# Side chains at the interface of a minibinder and a CpXC protein

Our target was a CpXC domain-containing protein from Capnocytophaga.

Target sequence: MKELTCPNCNRTFLPETLSDYDFNFLKEAIGKQMQFMFLHCPHCTAMFDFNPMQWISPSALSQSKENHTSKPKSVRSLLGNKEVKSLSPKYRNYLKAQKETVCFPVFSEEAPFVLYSLEELCKEITIDKHRCTIITQLKAYAATLQEVGYEEGSFSLERLSQSLSIGYENERLLFVDSQDNSSLYIFEIEDGDILKTDYTLTDLIR

Starting minibinder sequence: SVEFLFKLPEQARFMKRQVKYLARRHGIENVRVRIRGGFLIIDMSEEAARDPYMQFMVRAIRERLAEING

A model of the two together, with the target as the first chain:
């Protein structure tokens, strides 16, 4: 494992001394083979750039977030969920088959989106002060963005609030526009940006 | 606004996330980062464009892309 030297204070430091945000960016940068990124020195807080590919620790890459499950509810009860019922019939049939893990490589096979199971879609969560289900979590994010005065792009916050999240990859959500089916979009949780993909909901069940 | 072309779209998306995080962390308001056709686009108010952290990020991105592409 290599130490990095701060160009401002000349002190050395290891990855575990970084803030959680900087450490997570470093892990992502290595996975995406970034040739430069920004960090803050843990000693003097100076911001600097460097090449993360020259600073690799295999053990640091192996860390993953852990979570654990609650007991499942019946398929019939879960298919009765209002938002699940608004998904296309083909996608609802796919969810009924109850595949455990399905990945969809929007950008690459190395970082595919993981599709939520029927059980997960109906799970209740709290985001900030907003209670929602996983399938409706974009309502909570849209509310948070509106409260902080986020400047809307061409995809409005109202439209986002009515959208249905169906998968995730790291800090990104795969979603559909609830009014028309069918195009797949990506919402970036940390910055609120929206990307329209070239894929549709039907492409997920191929 | 300033624009930067990245070789891979995923690299532009990473830098977008980081620039937005850094702007928030350093209290720089009125910064919007977008991606179009492989370009990373940073829209800044006059106040944001004069911020030392914002100037550092823009200069660093420009210089590193010139080194990588050059």
């Amino acid at each position: 494992m290599k130490e990095l030297t701060c160009p401002n204070c000349n002190r050395t430091f290891l990855p575990e001394t970084l803030s959680d945000y900087d450490f997570n960016f470093l892990k992502e940068a290595i996975g995406k083979q970034m040739q430069f990124m920004f960090l803050h020195c843990p000693h003097c807080t100076a911001m600097f750039d460097f090449n993360p590919m020259q600073w690799i620790s295999p053990s640091a890459l192996s860390q993953s977030k852990e979570n654990h499950t609650s007991k499942p509810k019946s398929v019939r009860s879960l298919l009765g969920n209002k938002e699940v019922k608004s998904l296309s019939p083909k996608y609802r049939n796919y969810l009924k088959a109850q595949k455990e893990t399905v990945c969809f490589p929007v950008f690459s096979e190395e970082a595919p989106f993981v599709l939520y199971s029927l059980e997960e879609l109906c799970k209740e969560i709290t985001i900030d002060k907003h209670r929602c289900t996983i399938i409706t979590q974009l309502k909570a994010y849209a509310a948070t963005l509106q409260e902080v005065g986020y400047e809307e792009g061409s995809f409005s916050l109202e439209r986002l609030s009515q959208s249905l999240s169906i998968g995730y990859e790291n800090e990104r959500l795969l979603f559909v526009d609830s009014q028309d089916n069918s195009s797949l979009y990506i919402f970036e949780i940390e910055d609120g940006d929206i990307l329209k993909t070239d894929y549709t909901l039907t492409d997920l069940i191929r | 606004s300033v624009e930067f072309l990245f070789k891979l779209p995923e690299q532009a998306r990473f830098m977008k996330r980081q620039v937005k995080y850094l702007a928030r962390r350093h209290g720089i308001e009125n910064v919007r980062v977008r991606i179009r056709g492989g370009f990373l686009i940073i829209d800044m108010s006059e106040e944001a464009a004069r911020d030392p952290y914002m100037q550092f990020m823009v200069r660093a991105i420009r210089e590193r892309l010139a080194e990588i592409n050059g």

All structures and binding effects here came from computation, and none from measurement.

## The two contact helices

Let's begin with Arg13→Tyr, on the binder's helix 1. In terms of predicted binding, it was neither a gain nor a loss relative to the starting design. The arginine had no steady partner, whereas the tyrosine, in a shifted pose, lay against target Glu169 and Asn170 and hydrogen-bonded to the latter's backbone. So new contacts need not bring a benefit, and the start remained the running best.

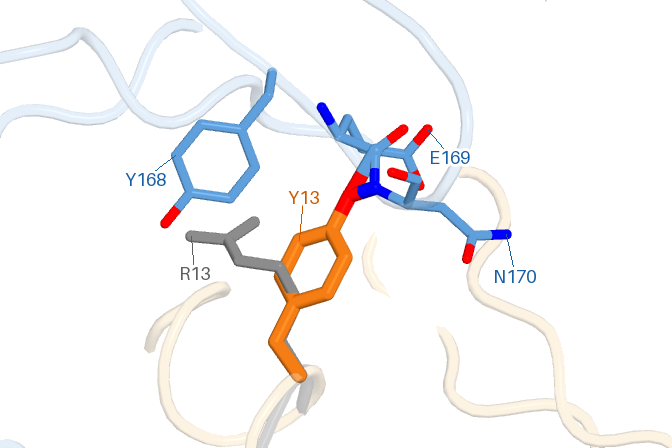
Arg13→Tyr, with the old side chain in gray, the new one in orange, and target Tyr168, Glu169 and Asn170 in blue. Throughout, dashed lines are the polar contacts of just the one model drawn; the text follows the consensus of the predictions, so the two can differ.

On helix 3, the mutant carrying Phe56→Ala and Leu65→Lys was predicted to be affinity-reducing. Phe56 had rested against target Phe38, Met47 and Phe48, but alanine only grazed Met47. Lys65 lost the leucine's contact with target Phe36, and the pose shifted. Either replacement could have hurt by uncovering hydrophobic surface.

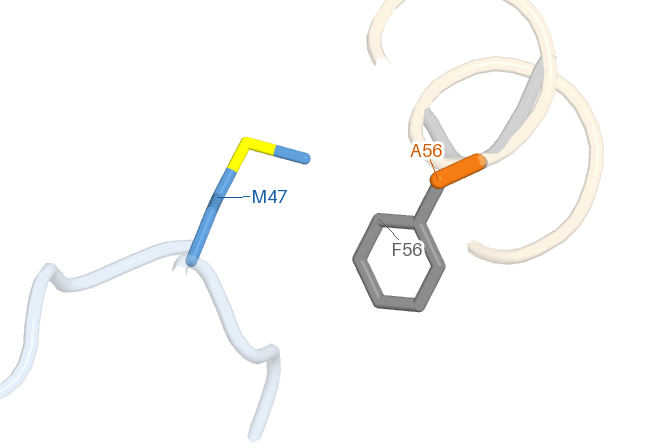
Phe56→Ala beside target Met47.

Next, Tyr21→His on helix 1 and Met57→Tyr on helix 3 together made modelled binding weaker. The histidine stayed against the target's own Tyr21 and Phe25, even adding a hydrogen bond to that tyrosine. Binder Tyr57 kept target Phe38 and also reached Met47. These contacts offered no clear explanation for the loss.

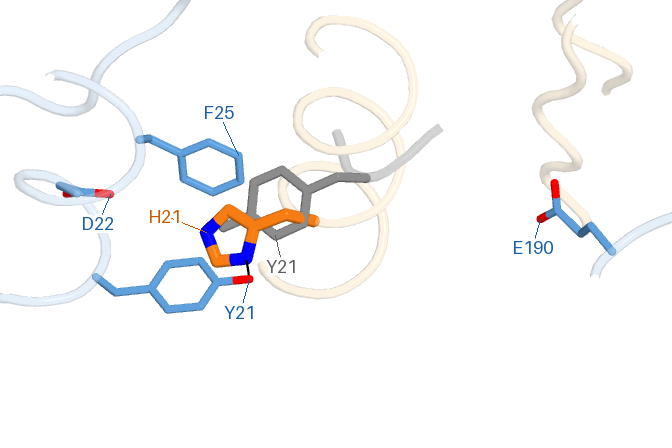
Binder Tyr21→His among target Tyr21, Asp22, Phe25 and Glu190.

## The face of helix 1

With Phe14→Trp and Lys16→Arg, the binder was expected to bind about as tightly as before. Phe14 had nestled among target Phe25, Glu28, Ala29, Met34 and Met37, and tryptophan kept them all while reaching Lys32. Arg16 lost the lysine's salt bridge to target Glu188. The site apparently had room for a larger ring, though a gain and a loss might have cancelled.

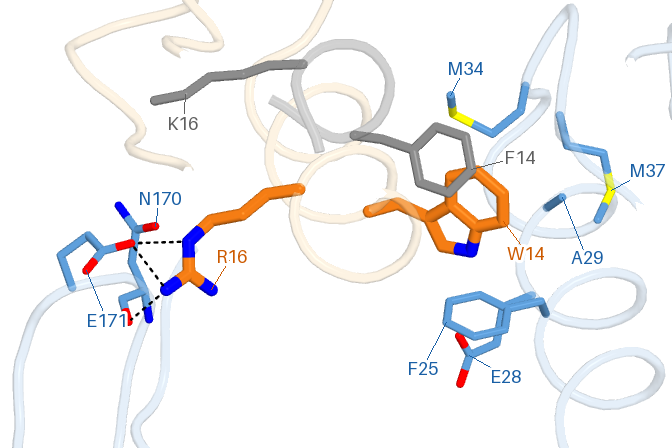
Phe14→Trp and Lys16→Arg, with target Phe25, Glu28, Ala29, Met34, Met37, Asn170 and Glu171.

The Glu10→Lys form of the binder was predicted to grip the target about as tightly as the running best. Glutamate had only brushed target Lys32, and lysine made fuller contact with it. Reversing the charge mattered little, which suggested that attraction to that lysine contributed little.

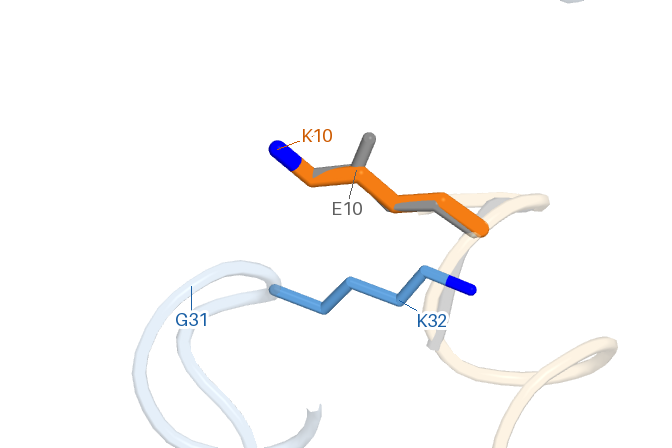
Glu10→Lys near target Gly31 and Lys32.

Then came Phe14→Arg with Tyr21→Leu. In terms of computed binding, this was a large step backward from the running best. The original rings had both touched target Phe25 and covered much of the surface around it. The mutant could not be placed reliably, so its contacts were unknown. Putting a charge into a largely hydrophobic site while removing a second ring was a plausible cause.

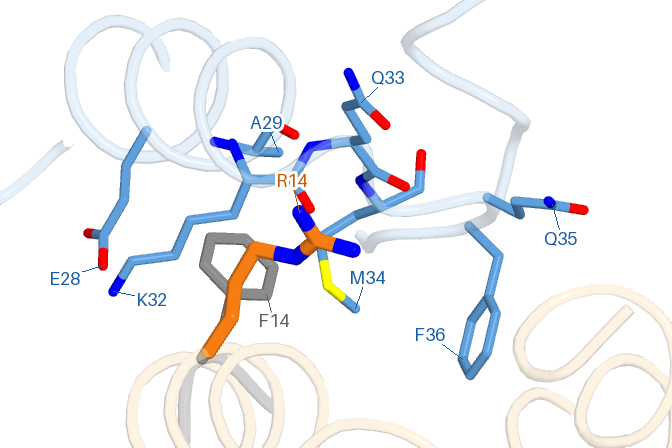
Phe14→Arg, overlaid on the earlier pose, near target Glu28, Ala29, Lys32 and Met34.

The prediction classed the mutant with Gln18→Val and Lys20→Tyr as affinity-reducing. Gln18 had touched target Phe25 and Phe38 and hydrogen-bonded to the Phe38 backbone. Valine, whose side chain cannot make that bond, kept only Phe25. Binder Lys20 had touched target Asp191 and formed a salt bridge with Asp193, while tyrosine merely skimmed Asn170. The pose shifted too, and either lost polar link might have mattered.

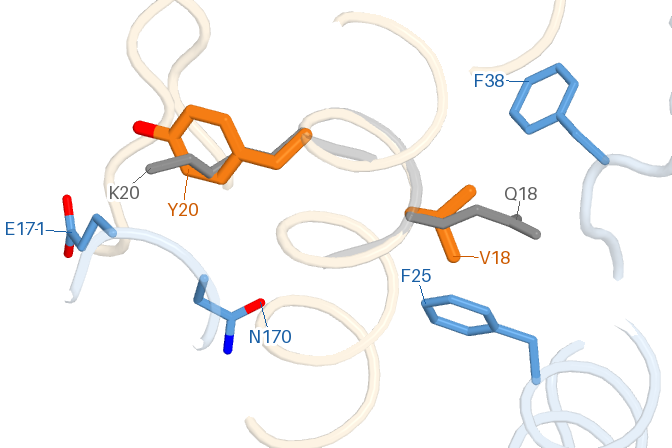
Gln18→Val and Lys20→Tyr, with target Phe25, Phe38, Asn170 and Glu171.

Leu22→Pro made predicted binding weaker. Leucine had lain against target Phe38 and Met47, and proline kept Met47 but exchanged Phe38 for His40. Remember that proline lacks the backbone hydrogen that helps hold a helix together, so it may have strained helix 1 as well. The running best was still the starting design.

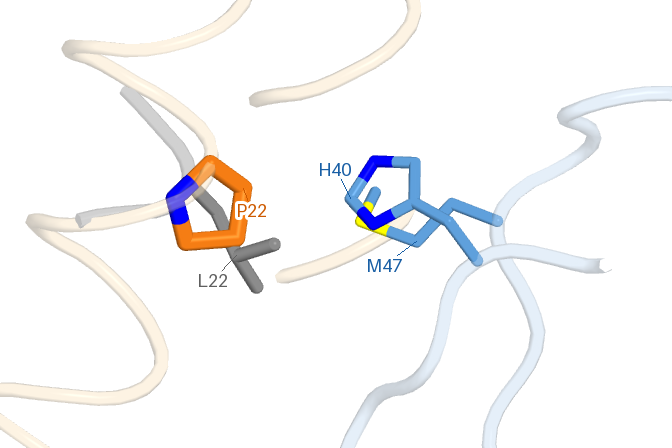
Leu22→Pro beside target His40 and Met47.

## Helix 3 and the middle of helix 1

With Lys16→Arg on helix 1 and Tyr53→Glu on helix 3, the binder was expected to hold on about as tightly. This time Arg16 kept the salt bridge to target Glu188 and added one to Asp191. Binder Glu53 touched target Met47, as the tyrosine had. Perhaps the added ion pairing earned little because water competes well for charged groups. This mutant was not kept.

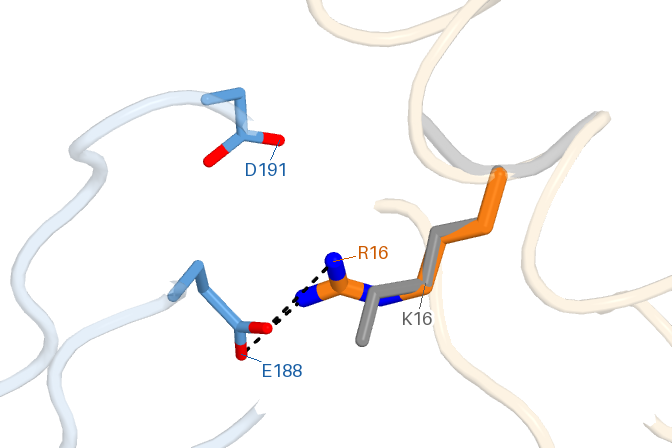
Lys16→Arg with target Glu188 and Asp191.

The form carrying Gln18→Val and Tyr21→Ile was predicted to grip the target far less tightly. No dependable arrangement of the complex emerged, so we can speak only of what was removed: the amide that bonded to the backbone of target Phe38, and the ring that met target Tyr21 and Phe25. Both newcomers also branch close to the backbone, which helices tend to disfavor.

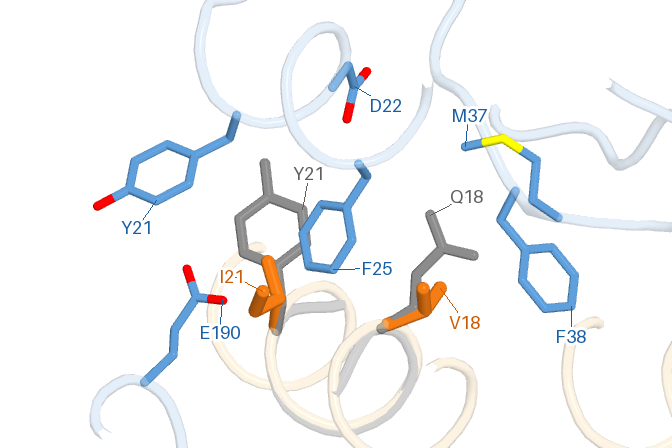
Binder Tyr21→Ile and Gln18→Val, overlaid on the earlier pose, near target Tyr21, Phe25, Met37 and Phe38.

Now take Tyr53→Glu with Ala60→Val, both on helix 3. In terms of predicted binding, the pair was an improvement over the running best. Position 53 still touched target Met47, and position 60 still met target Phe38 and Asp49, while binder Met57 gained contact with Met47. The bulkier valine may have filled the space beside target Phe38 more snugly. Glu53's earlier appearance in a neutral pair fitted that reading, but neither replacement was tested alone. Both were carried forward.

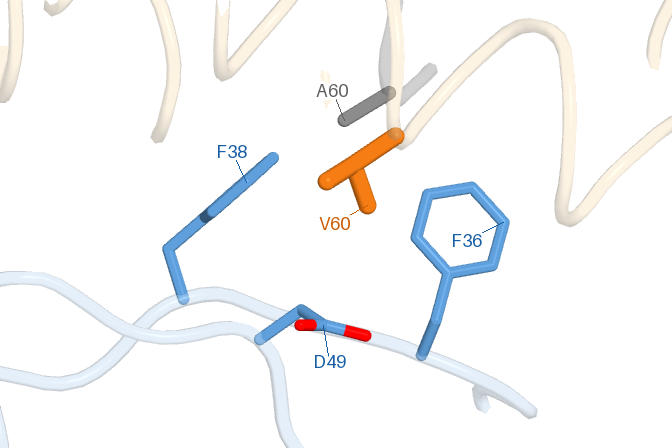
Ala60→Val among target Phe36, Phe38 and Asp49.

On this new running best, the helix 1 mutant Tyr21→Lys was computed to be affinity-reducing. Lysine still lay along target Tyr21 and Phe25, and it added a salt bridge to Asp22. A flexible charged chain was probably a poor substitute for a flat ring against those aromatic neighbors.

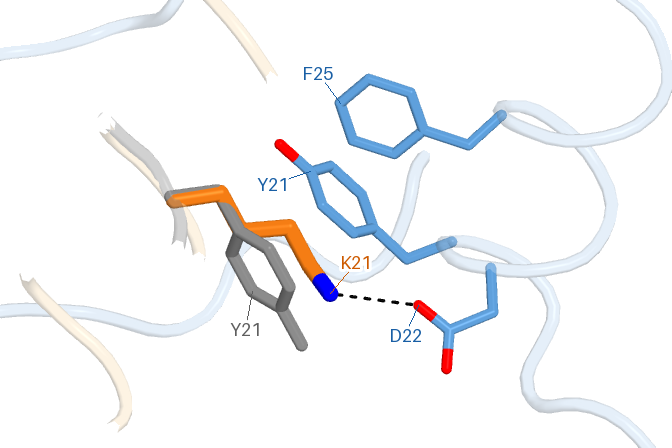
Binder Tyr21→Lys with target Tyr21, Asp22 and Phe25.

## Helix 1 and strand 2

Glu10→Asp, early in helix 1, made modelled binding stronger. In the running best, glutamate now rested against target Lys32, and aspartate did the same in a shifted pose. The contacts therefore did not explain the gain. Since the charge was unchanged and lysine had made little difference earlier, the shorter side chain may have been what mattered. This mutant became the running best.

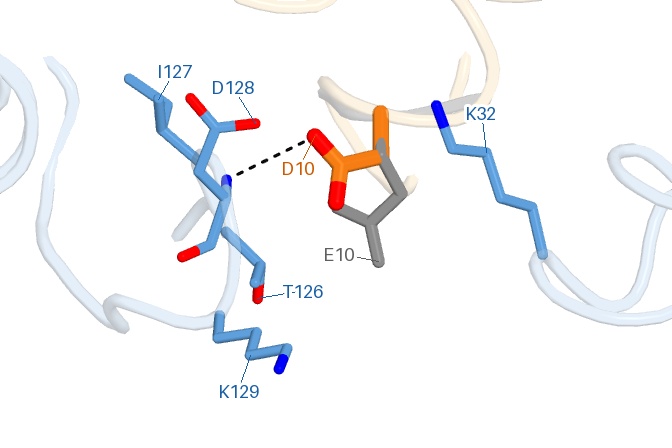
Glu10→Asp near target Lys32 and the stretch from Thr126 to Lys129.

With Gln18→His on helix 1 and Arg36→Glu on strand 2, the binder was expected to bind less tightly. Histidine preserved the glutamine's contacts, including the backbone hydrogen bond, and added target Met37. Binder position 36 had no steady partner before or after. The pose moved and binder Met15 lost touch with target Phe38, a possible cost that could not be assigned to either replacement.

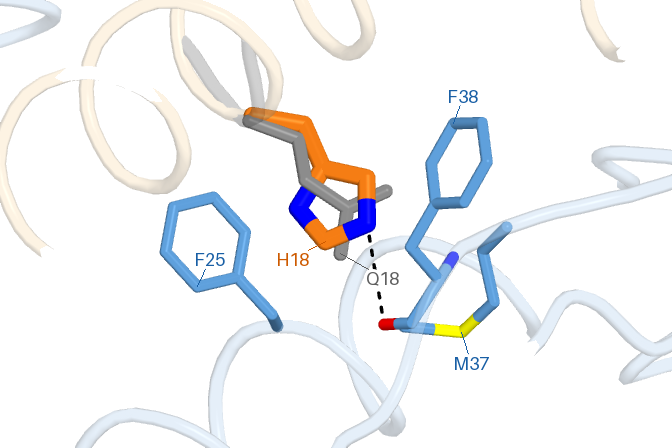
Gln18→His among target Phe25, Met37 and Phe38.

The Tyr21→Trp form of the binder gripped the target less tightly in the prediction. Tryptophan kept the contacts with target Tyr21 and Phe25 and extended to His40, but the pose shifted. Being aromatic was apparently not enough here, and tyrosine's size and shape may have fitted better.

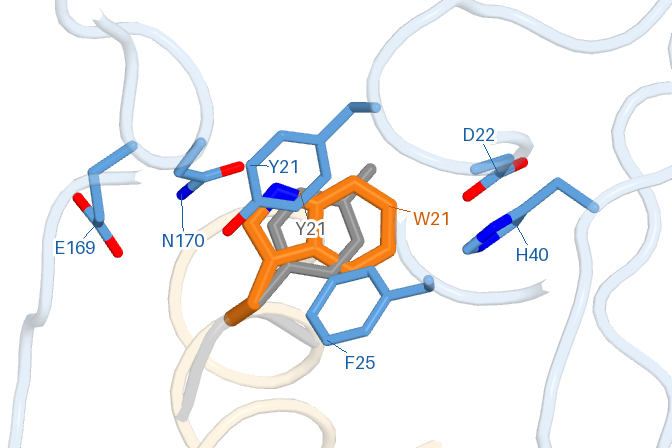
Binder Tyr21→Trp near target Tyr21, Asp22, Phe25 and His40.

In terms of expected binding, Arg32→Tyr with Val33→Ile, on strand 2, was a step backward from the running best. Binder Arg32 had made glancing contact with target Ala111, which tyrosine lost, and position 33 had no steady target contact in either form. The pose shifted, but such sparse contacts left the result unexplained.

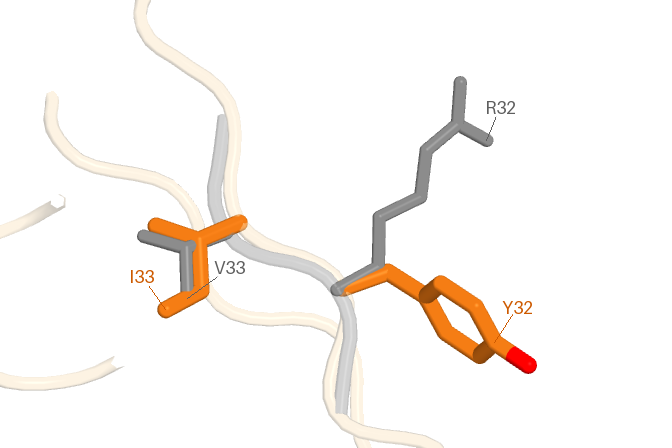
Arg32→Tyr and Val33→Ile, with no target residue close enough to be drawn.

## The interface as a whole

The overall best design carried Glu10→Asp, Tyr53→Glu and Ala60→Val, and its predicted binding was far better than the start's.

Final sequence: SVEFLFKLPDQARFMKRQVKYLARRHGIENVRVRIRGGFLIIDMSEEAARDPEMQFMVRVIRERLAEING

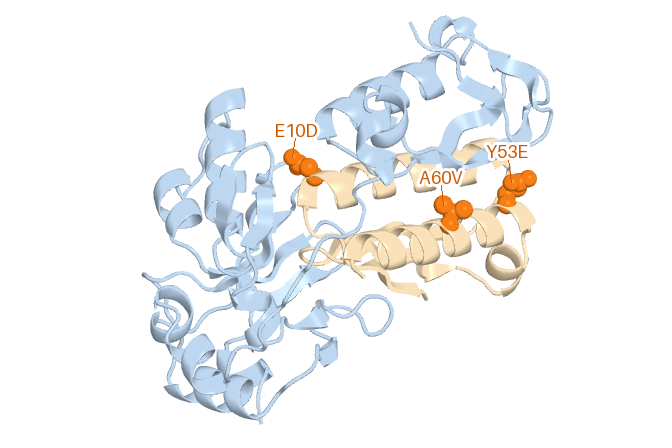
The final complex, with the target in pale blue, the binder in pale orange, and side chains that differ from the start as orange spheres.

So what did this target want? On the binder's helix 1, the predictions favored a large aromatic at position 14, either phenylalanine or tryptophan, against target Phe25, Met34 and Met37. They favored glutamine at 18, bonded to the backbone of target Phe38, along with tyrosine at 21, leucine at 22 and the short aspartate at 10.

On helix 3, they favored hydrophobic cover for target Phe36, Phe38 and Met47, supplied in part by binder Phe56, Met57, Val60 and Leu65, with glutamate accepted at 53. Many of these preferences came from paired replacements and so remained inferences.

The predictions argued against proline within helix 1, against shrinking or charging the central hydrophobic side chains, and against every alternative tried for binder Tyr21. Extra hydrogen bonds and salt bridges did not reliably help. What the predictions favored was keeping the central aromatic contacts and adjusting the fit around them.